# Side-chain replacements in a nanobody against an archaeal HicB antitoxin

The target is a type II toxin-antitoxin system HicB family antitoxin from Archaea.

Target sequence: MVRCIYAYTVEKLYDNYIVYFPDVNGCEAIIPSKFDILGVASTILGDHLSYLLKSNTQIPNPKYKPRPKTLDNIVDITFD

Starting nanobody, numbered sequentially along the chain: EVQLVESGGGLVQAGGSLRLSCVASGIDISNKYMAWYRQPPGNERDWVATIWKGETDSADSVKGRFTVSRDNAKNTLYLQMNSLEPEDTATYYCWDGGRKIWGQGTLVTVSS

This is the structural model for those sequences.
Amino acid sequence: MVRCIYAYTVEKLYDNYIVYFPDVNGCEAIIPSKFDILGVASTILGDHLSYLLKSNTQIPNPKYKPRPKTLDNIVDITFD
Amino acid sequence: EVQLVESGGGLVQAGGSLRLSCVASGIDISNKYMAWYRQPPGNERDWVATIWKGETDSADSVKGRFTVSRDNAKNTLYLQMNSLEPEDTATYYCWDGGRKIWGQGTLVTVSS
Repeated sequence: MVRCIYAYTVEKLYDNYIVYFPDVNGCEAIIPSKFDILGVASTILGDHLSYLLKSNTQIPNPKYKPRPKTLDNIVDITFD
Repeated sequence: EVQLVESGGGLVQAGGSLRLSCVASGIDISNKYMAWYRQPPGNERDWVATIWKGETDSADSVKGRFTVSRDNAKNTLYLQMNSLEPEDTATYYCWDGGRKIWGQGTLVTVSS
């Protein structure tokens, strides 16, 4: 069990959100706006990091901070 | 070994239907963020449809014609494609959004 806090950025494009984790290379998604952004972001991050651990790949260090007055947010998750 | 394997593509006439399958092995895709993308010849990959838990959505260009679904017991993602048009011709890919795993694709050719 590993617990980490990573920030993500959000850009709205029509009825979708583009979510990107600056500190986690390749961890991004286009999320339909009807979905819970935090829920999906937490799911994809947890699965991504768990896959890195199973592949003996180093977990990236969180450095990015959410920009104020934006849709940026954090994921505080535990993963395997 | 983690794999996504698409199947069910082929040649079909306009107005026809196909159901694509994506069988996952080495990972459980139940309730995960999964999607279908397609790459028309000579173009970039385009989003087609997404499923997360029990929620689904699709691109406007296929809305009402394509339906994504998942059978958790079979660890399989489906794309039901109805009222096919020649512009739906593409290689269709299954994608696991969290683990960044793509399948090898299945070709769909829609003739007029």

All structures and outcomes described here are computed, and none comes from a binding measurement.

## Tyrosine in place of Trp52

The first candidate has tyrosine in place of Trp52, in the binder's CDR2, and ranks lower than the starting design. Tryptophan lies against the target's Phe35, Asp36, Gly39 and Val40 and hydrogen-bonds to Thr43. With tyrosine, no reliable binding mode emerges. Its single ring probably cannot cover this loop and helix surface as the broader indole does.

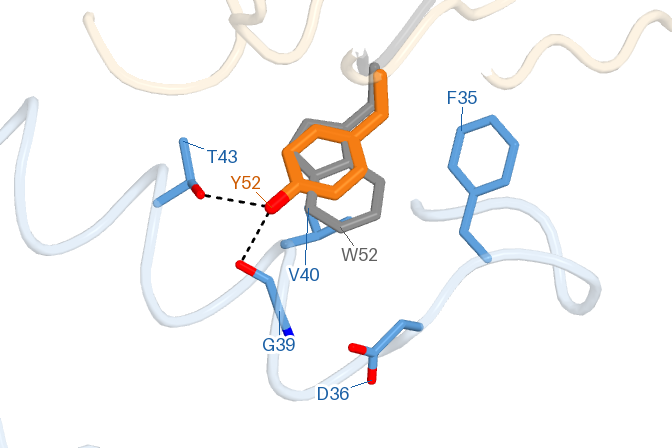
Tyrosine in place of Trp52 near target Phe35, Val40 and Thr43, with the old side chain gray, the new one orange and target residues blue. In every panel, a dashed line is a polar contact in that particular model; the text follows the consensus of the predictions, so the two can differ.

## Lysine in place of Trp52

With lysine in place of Trp52, predicted affinity falls sharply, and the binder's placement is uncertain. A flexible, charged chain seems a poor substitute for a flat ring on Phe35 and Val40, even with the target's acidic Asp36 nearby.

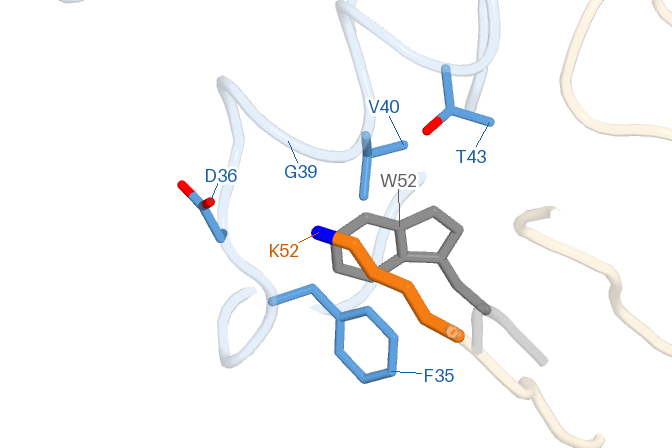
Lysine in place of Trp52, with target Phe35, Asp36, Val40 and Thr43.

## Tyrosine in place of Gly97

Tyrosine in place of Gly97, in CDR3, is computed to be favorable. Glycine only grazes the target's Ile44, whereas the new ring rests on Ala29 in a target strand, and binder Tyr33 gains contact with Ile31. Elsewhere CDR3 gives up a backbone hydrogen bond to target His48 and some packing on Asp47 and His48. The added nonpolar contact apparently outweighs these losses, and this candidate becomes the best design so far.

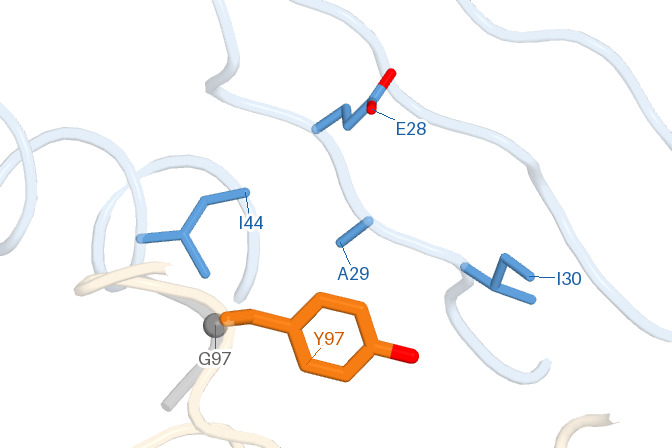
Tyrosine in place of Gly97, with target Glu28, Ala29, Ile30 and Ile44.

## Phenylalanine in place of Tyr33

Phenylalanine in place of Tyr33, in CDR1, is predicted to be strongly deleterious. Tyrosine sits among the target's Ala29, Ile31, Phe35, Val40 and Ile44 and hydrogen-bonds to the backbone of Ile30. Phenylalanine lacks only the hydroxyl, yet the complex can no longer be modelled with confidence. This suggests that the hydrogen bond anchors the ring within its nonpolar surroundings.

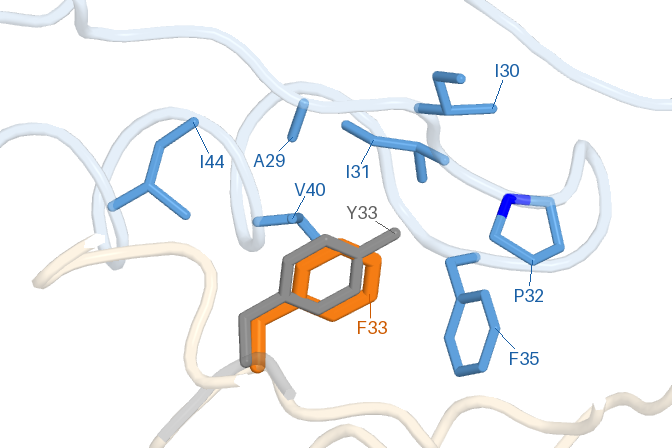
Phenylalanine in place of Tyr33, with target Ile30, Ile31, Phe35, Val40 and Ile44.

## Phenylalanine in place of Gly98

A candidate with phenylalanine in place of Gly98 ranks far lower. This CDR3 glycine skims the target helix at Ile44, Asp47 and His48, and the variant finds no dependable fit. Light contact need not mean spare room: the loop may pass too close to the helix to admit a ring.

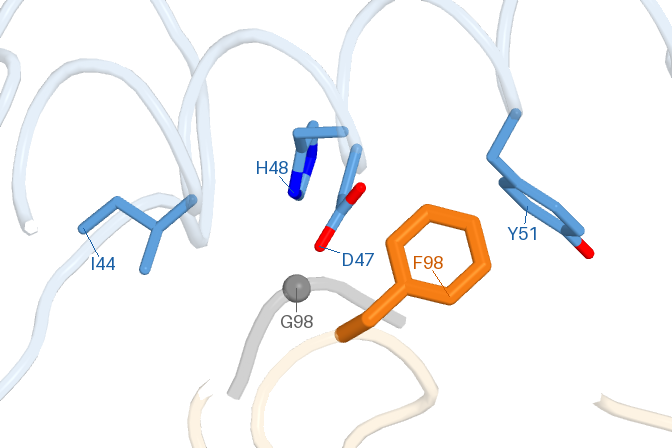
Phenylalanine in place of Gly98, with target Ile44, Asp47, His48 and Tyr51.

## Leucine in place of Lys32, glutamine in place of Trp52

Leucine in place of Lys32, together with glutamine in place of Trp52, is computed to be highly unfavorable. The pair removes a CDR1 salt bridge to target Asp47 as well as the indole over Phe35 and Val40, leaving the binding mode unresolved. The earlier results at position 52 make the lost tryptophan a likely cause, but the two effects cannot be separated.

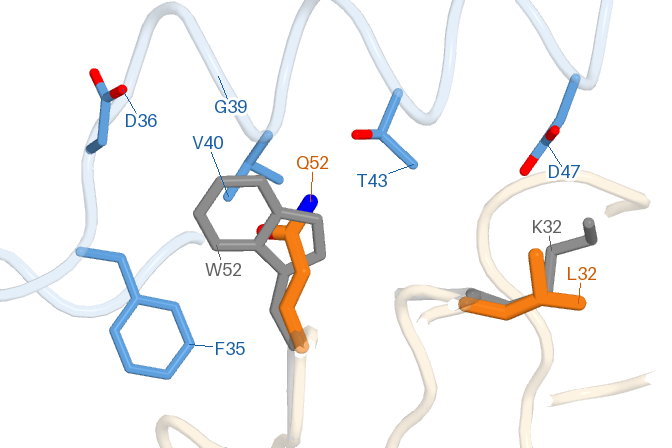
Leucine in place of Lys32 and glutamine in place of Trp52, laid onto the earlier design's pose, with target Phe35, Val40, Thr43 and Asp47.

## Serine in place of Gly98

Predicted affinity falls with serine in place of Gly98. Serine touches the target's Asp47 and hydrogen-bonds to it, so the contacts alone do not explain the decline. The loop may depend on glycine's compactness or on its unusual backbone freedom.

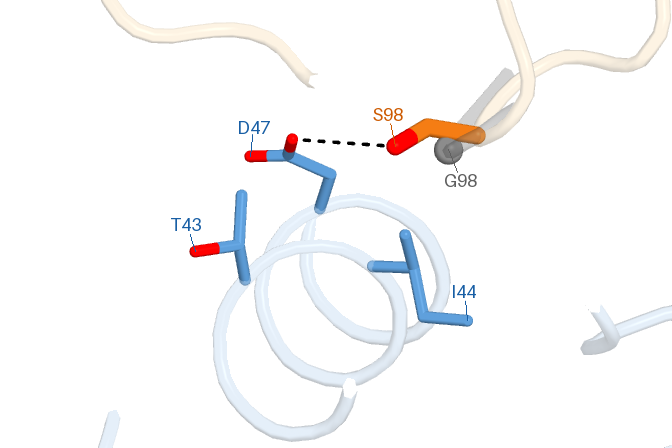
Serine in place of Gly98, with target Thr43, Ile44 and Asp47.

## Phenylalanine in place of Tyr97, leucine in place of Gly98

Combining phenylalanine in place of Tyr97 with leucine in place of Gly98 is predicted to be severely deleterious. Beforehand, Tyr97 rests on target Ala29 and Gly98 lies beside the helix; afterward, no trustworthy arrangement is found. Leucine is suspect, given the other replacements of Gly98, although this candidate cannot assign the blame.

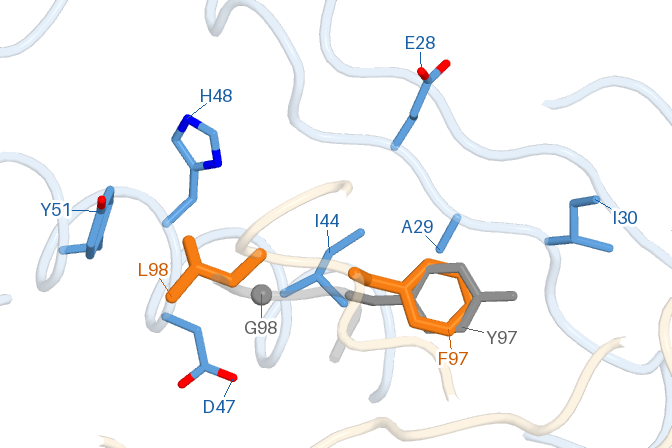
Phenylalanine in place of Tyr97 and leucine in place of Gly98, with target Ala29, Ile44, Asp47 and His48.

## Aspartate in place of Gly26, glutamine in place of Glu55

With aspartate in place of the binder's Gly26 and glutamine in place of Glu55, the design ranks higher. Position 26, in CDR1, has no lasting target contact in either form. Position 55, in CDR2, stays against target Phe35, while nearby binder Asp57 gains a salt bridge to Lys34. Removing a negative charge near the target's Asp36 could help, but neither replacement is tested alone. Both are carried forward.

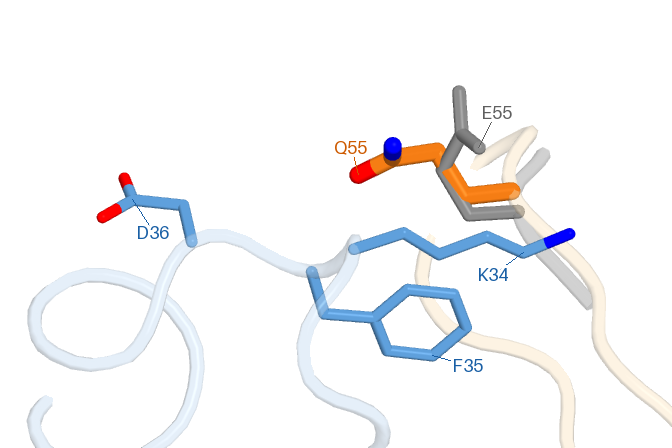
Glutamine in place of Glu55, with target Lys34, Phe35 and Asp36.

## Phenylalanine in place of Tyr97

Phenylalanine in place of Tyr97, now on its own, raises predicted affinity and is retained. The ring keeps its contact with target Ala29 and also reaches Ile30. Binder Trp47 settles against Ile30 and Pro32, and Thr50 against Pro32. Unlike Tyr33, Tyr97 has no hydrogen bond to the target to lose, so a wholly nonpolar ring plausibly suits the site better.

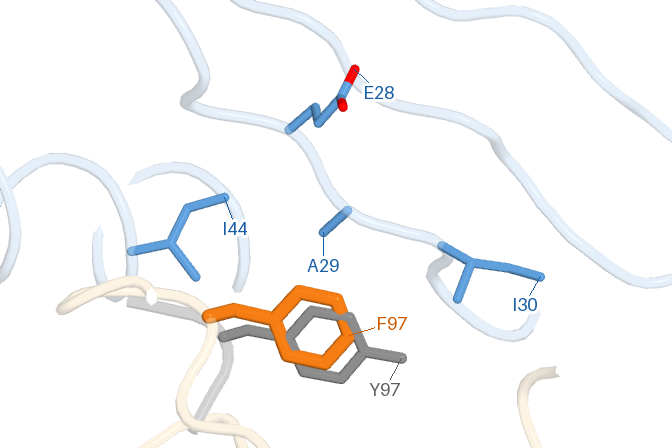
Phenylalanine in place of Tyr97, with target Glu28, Ala29, Ile30 and Ile44.

## Leucine in place of Gly98

Leucine in place of Gly98, as a single replacement, ranks far lower. In the best design so far, the glycine backbone again hydrogen-bonds to target His48; with leucine, the model yields no credible docking. Leucine is thus probably enough to explain the earlier result for the pair at 97 and 98, which concealed a beneficial replacement.

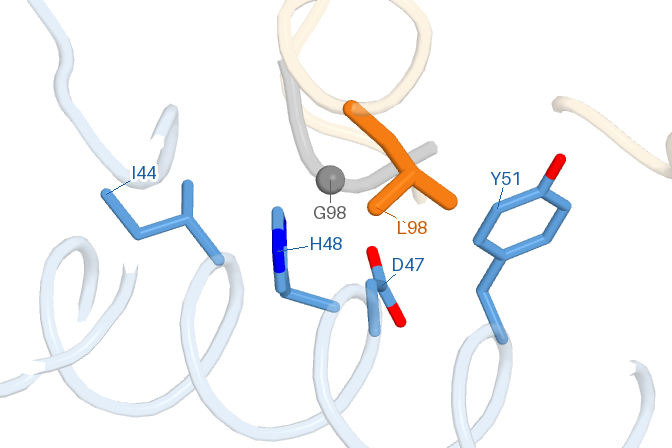
Leucine in place of Gly98, with target Ile44, Asp47, His48 and Tyr51.

## Phenylalanine in place of Trp52, proline in place of Arg99

Phenylalanine in place of Trp52, with proline in place of Arg99, is computed to be unfavorable. Phenylalanine covers target Phe35, Gly39, Val40 and Thr43, but loses the contact with Asp36 and the hydrogen bond to Thr43. Proline, in CDR3, meets Tyr51 as arginine does. Binder Gln55 gains a hydrogen bond to the target's Lys34 backbone, while Trp47 leaves Ile30 and Thr50 leaves Pro32. The smaller ring may be responsible, though proline could also constrain its loop.

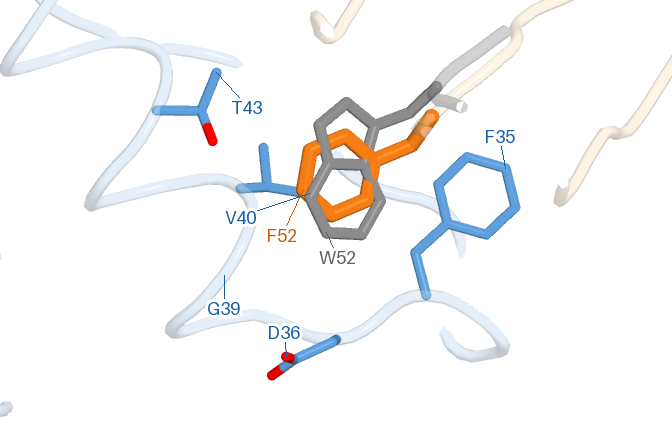
Phenylalanine in place of Trp52, with target Phe35, Asp36, Gly39, Val40 and Thr43.

## Aspartate in place of Gln55, isoleucine in place of Arg99

Aspartate in place of Gln55 and isoleucine in place of Arg99 are together predicted to be neutral, and are not kept. The two positions still touch target Phe35 and Tyr51, respectively. Binder Asp26 gains a backbone hydrogen bond to Lys54, while Trp47 and Thr50 lose their packing on the target strand. Both positions may be tolerant, or opposing effects may cancel.

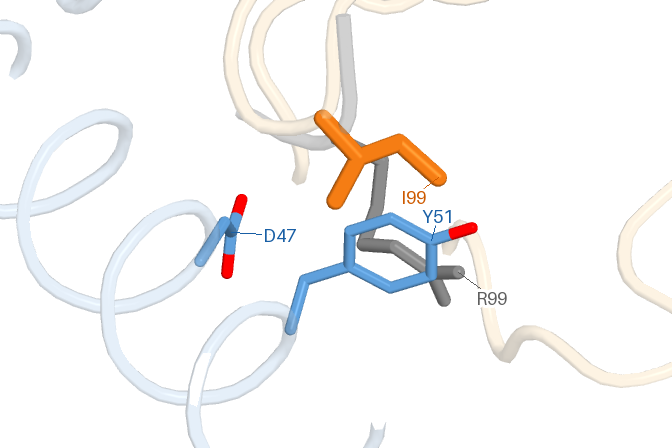
Isoleucine in place of Arg99, with target Asp47 and Tyr51.

## Alanine in place of Lys32, glutamine in place of Lys100

Predicted affinity rises with alanine in place of Lys32 and glutamine in place of Lys100. Alanine gives up the salt bridge to target Asp47, but binder Arg99 forms one instead. In CDR3, glutamine drops lysine's contact with His48 and hydrogen-bonds to the backbone of the target's Gly26. Binder Val2 gains packing on Tyr51, while Trp47 and Thr50 lose their strand contacts, which therefore seem dispensable. Arginine's takeover may explain why Lys32 can be spared, but the gain belongs to the pair, and both replacements are kept.

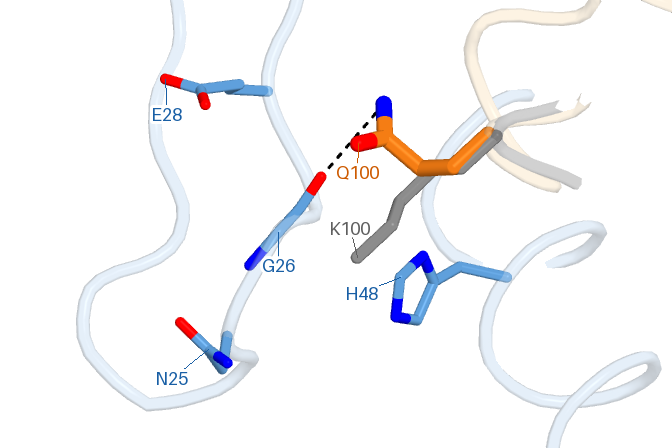
Glutamine in place of Lys100, with target Asn25, Gly26, Glu28 and His48.

## Arginine in place of Phe97

A candidate with arginine in place of Phe97 ranks lower. Arginine retains contact with target Ala29, adds Glu28, and hydrogen-bonds to the backbones of Gly26 and Glu28. Binder Gln55 also bonds to the Lys34 backbone. However, binder Tyr33 loses Ala29 and Ile31, and Gln100 no longer packs against Gly26. The new polar bonds apparently fail to repay the loss of the ring and its neighbors' packing.

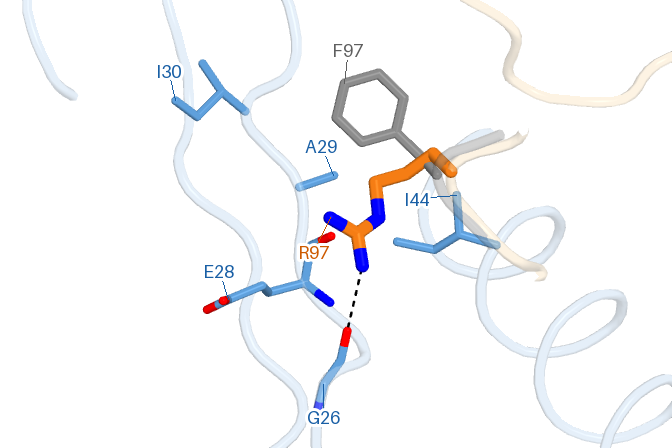
Arginine in place of Phe97, with target Gly26, Glu28, Ala29 and Ile30.

## Asparagine in place of Tyr33, tyrosine in place of Thr50

Asparagine in place of Tyr33, with tyrosine in place of Thr50, is computed to be very unfavorable, and no well-defined complex results. Asparagine is probably too short and polar to reproduce tyrosine's nonpolar packing and its bond to the target's Ile30 backbone. Thr50, in CDR2, only brushes target Phe35, and a ring there might crowd the interface, but its share of the effect is unknown.

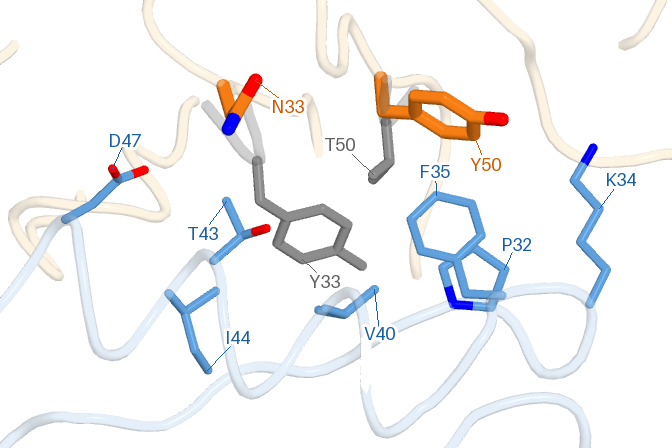
Asparagine in place of Tyr33 and tyrosine in place of Thr50, with target Pro32, Phe35, Val40 and Ile44.

## What this target wants from a binder

The best design overall has aspartate in place of Gly26, alanine in place of Lys32, glutamine in place of Glu55, phenylalanine in place of Gly97 and glutamine in place of Lys100. It ranks far higher than the starting nanobody, and its interface is predicted with confidence.

Final sequence: EVQLVESGGGLVQAGGSLRLSCVASDIDISNAYMAWYRQPPGNERDWVATIWKGQTDSADSVKGRFTVSRDNAKNTLYLQMNSLEPEDTATYYCWDFGRQIWGQGTLVTVSS

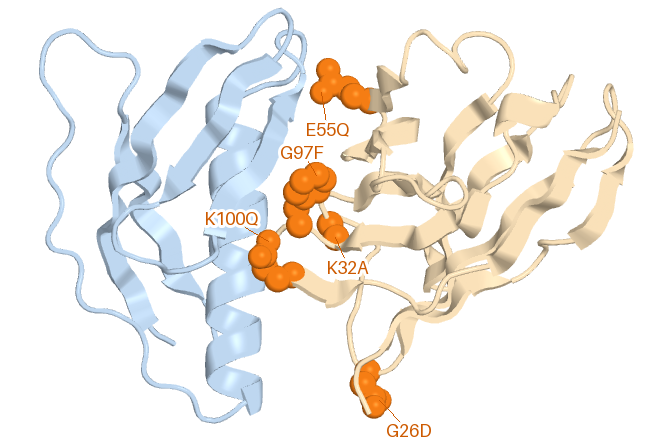
The final complex, with the target pale blue, the binder pale orange and side chains that differ from the start as orange spheres.

The predictions favor three aromatic residues on the binder, each with its own role. Tyr33 fills the nonpolar site around target Ile31, Phe35, Val40 and Ile44 and needs its hydroxyl, apparently for the Ile30 backbone. Trp52 supplies a broad ring over Phe35 to Val40 and a hydrogen bond to Thr43. Position 97 does best with a plain phenyl ring on Ala29. Beside it, position 98 is best left as glycine, with its backbone bonded to His48.

Around this core, the favored design pairs binder Asp57 with target Lys34, Arg99 with Asp47, and Gln100 with the Gly26 backbone, while Val2, Arg99 and Ile101 lie against Tyr51. The evidence for particular side chains at these edges is weaker, since they were changed only in pairs or not at all.

The predictions argue against shrinking Trp52, replacing Tyr33, adding a side chain at 98, or trading the ring at 97 for arginine. As serine at 98 and arginine at 97 show, a new hydrogen bond does not by itself improve predicted affinity.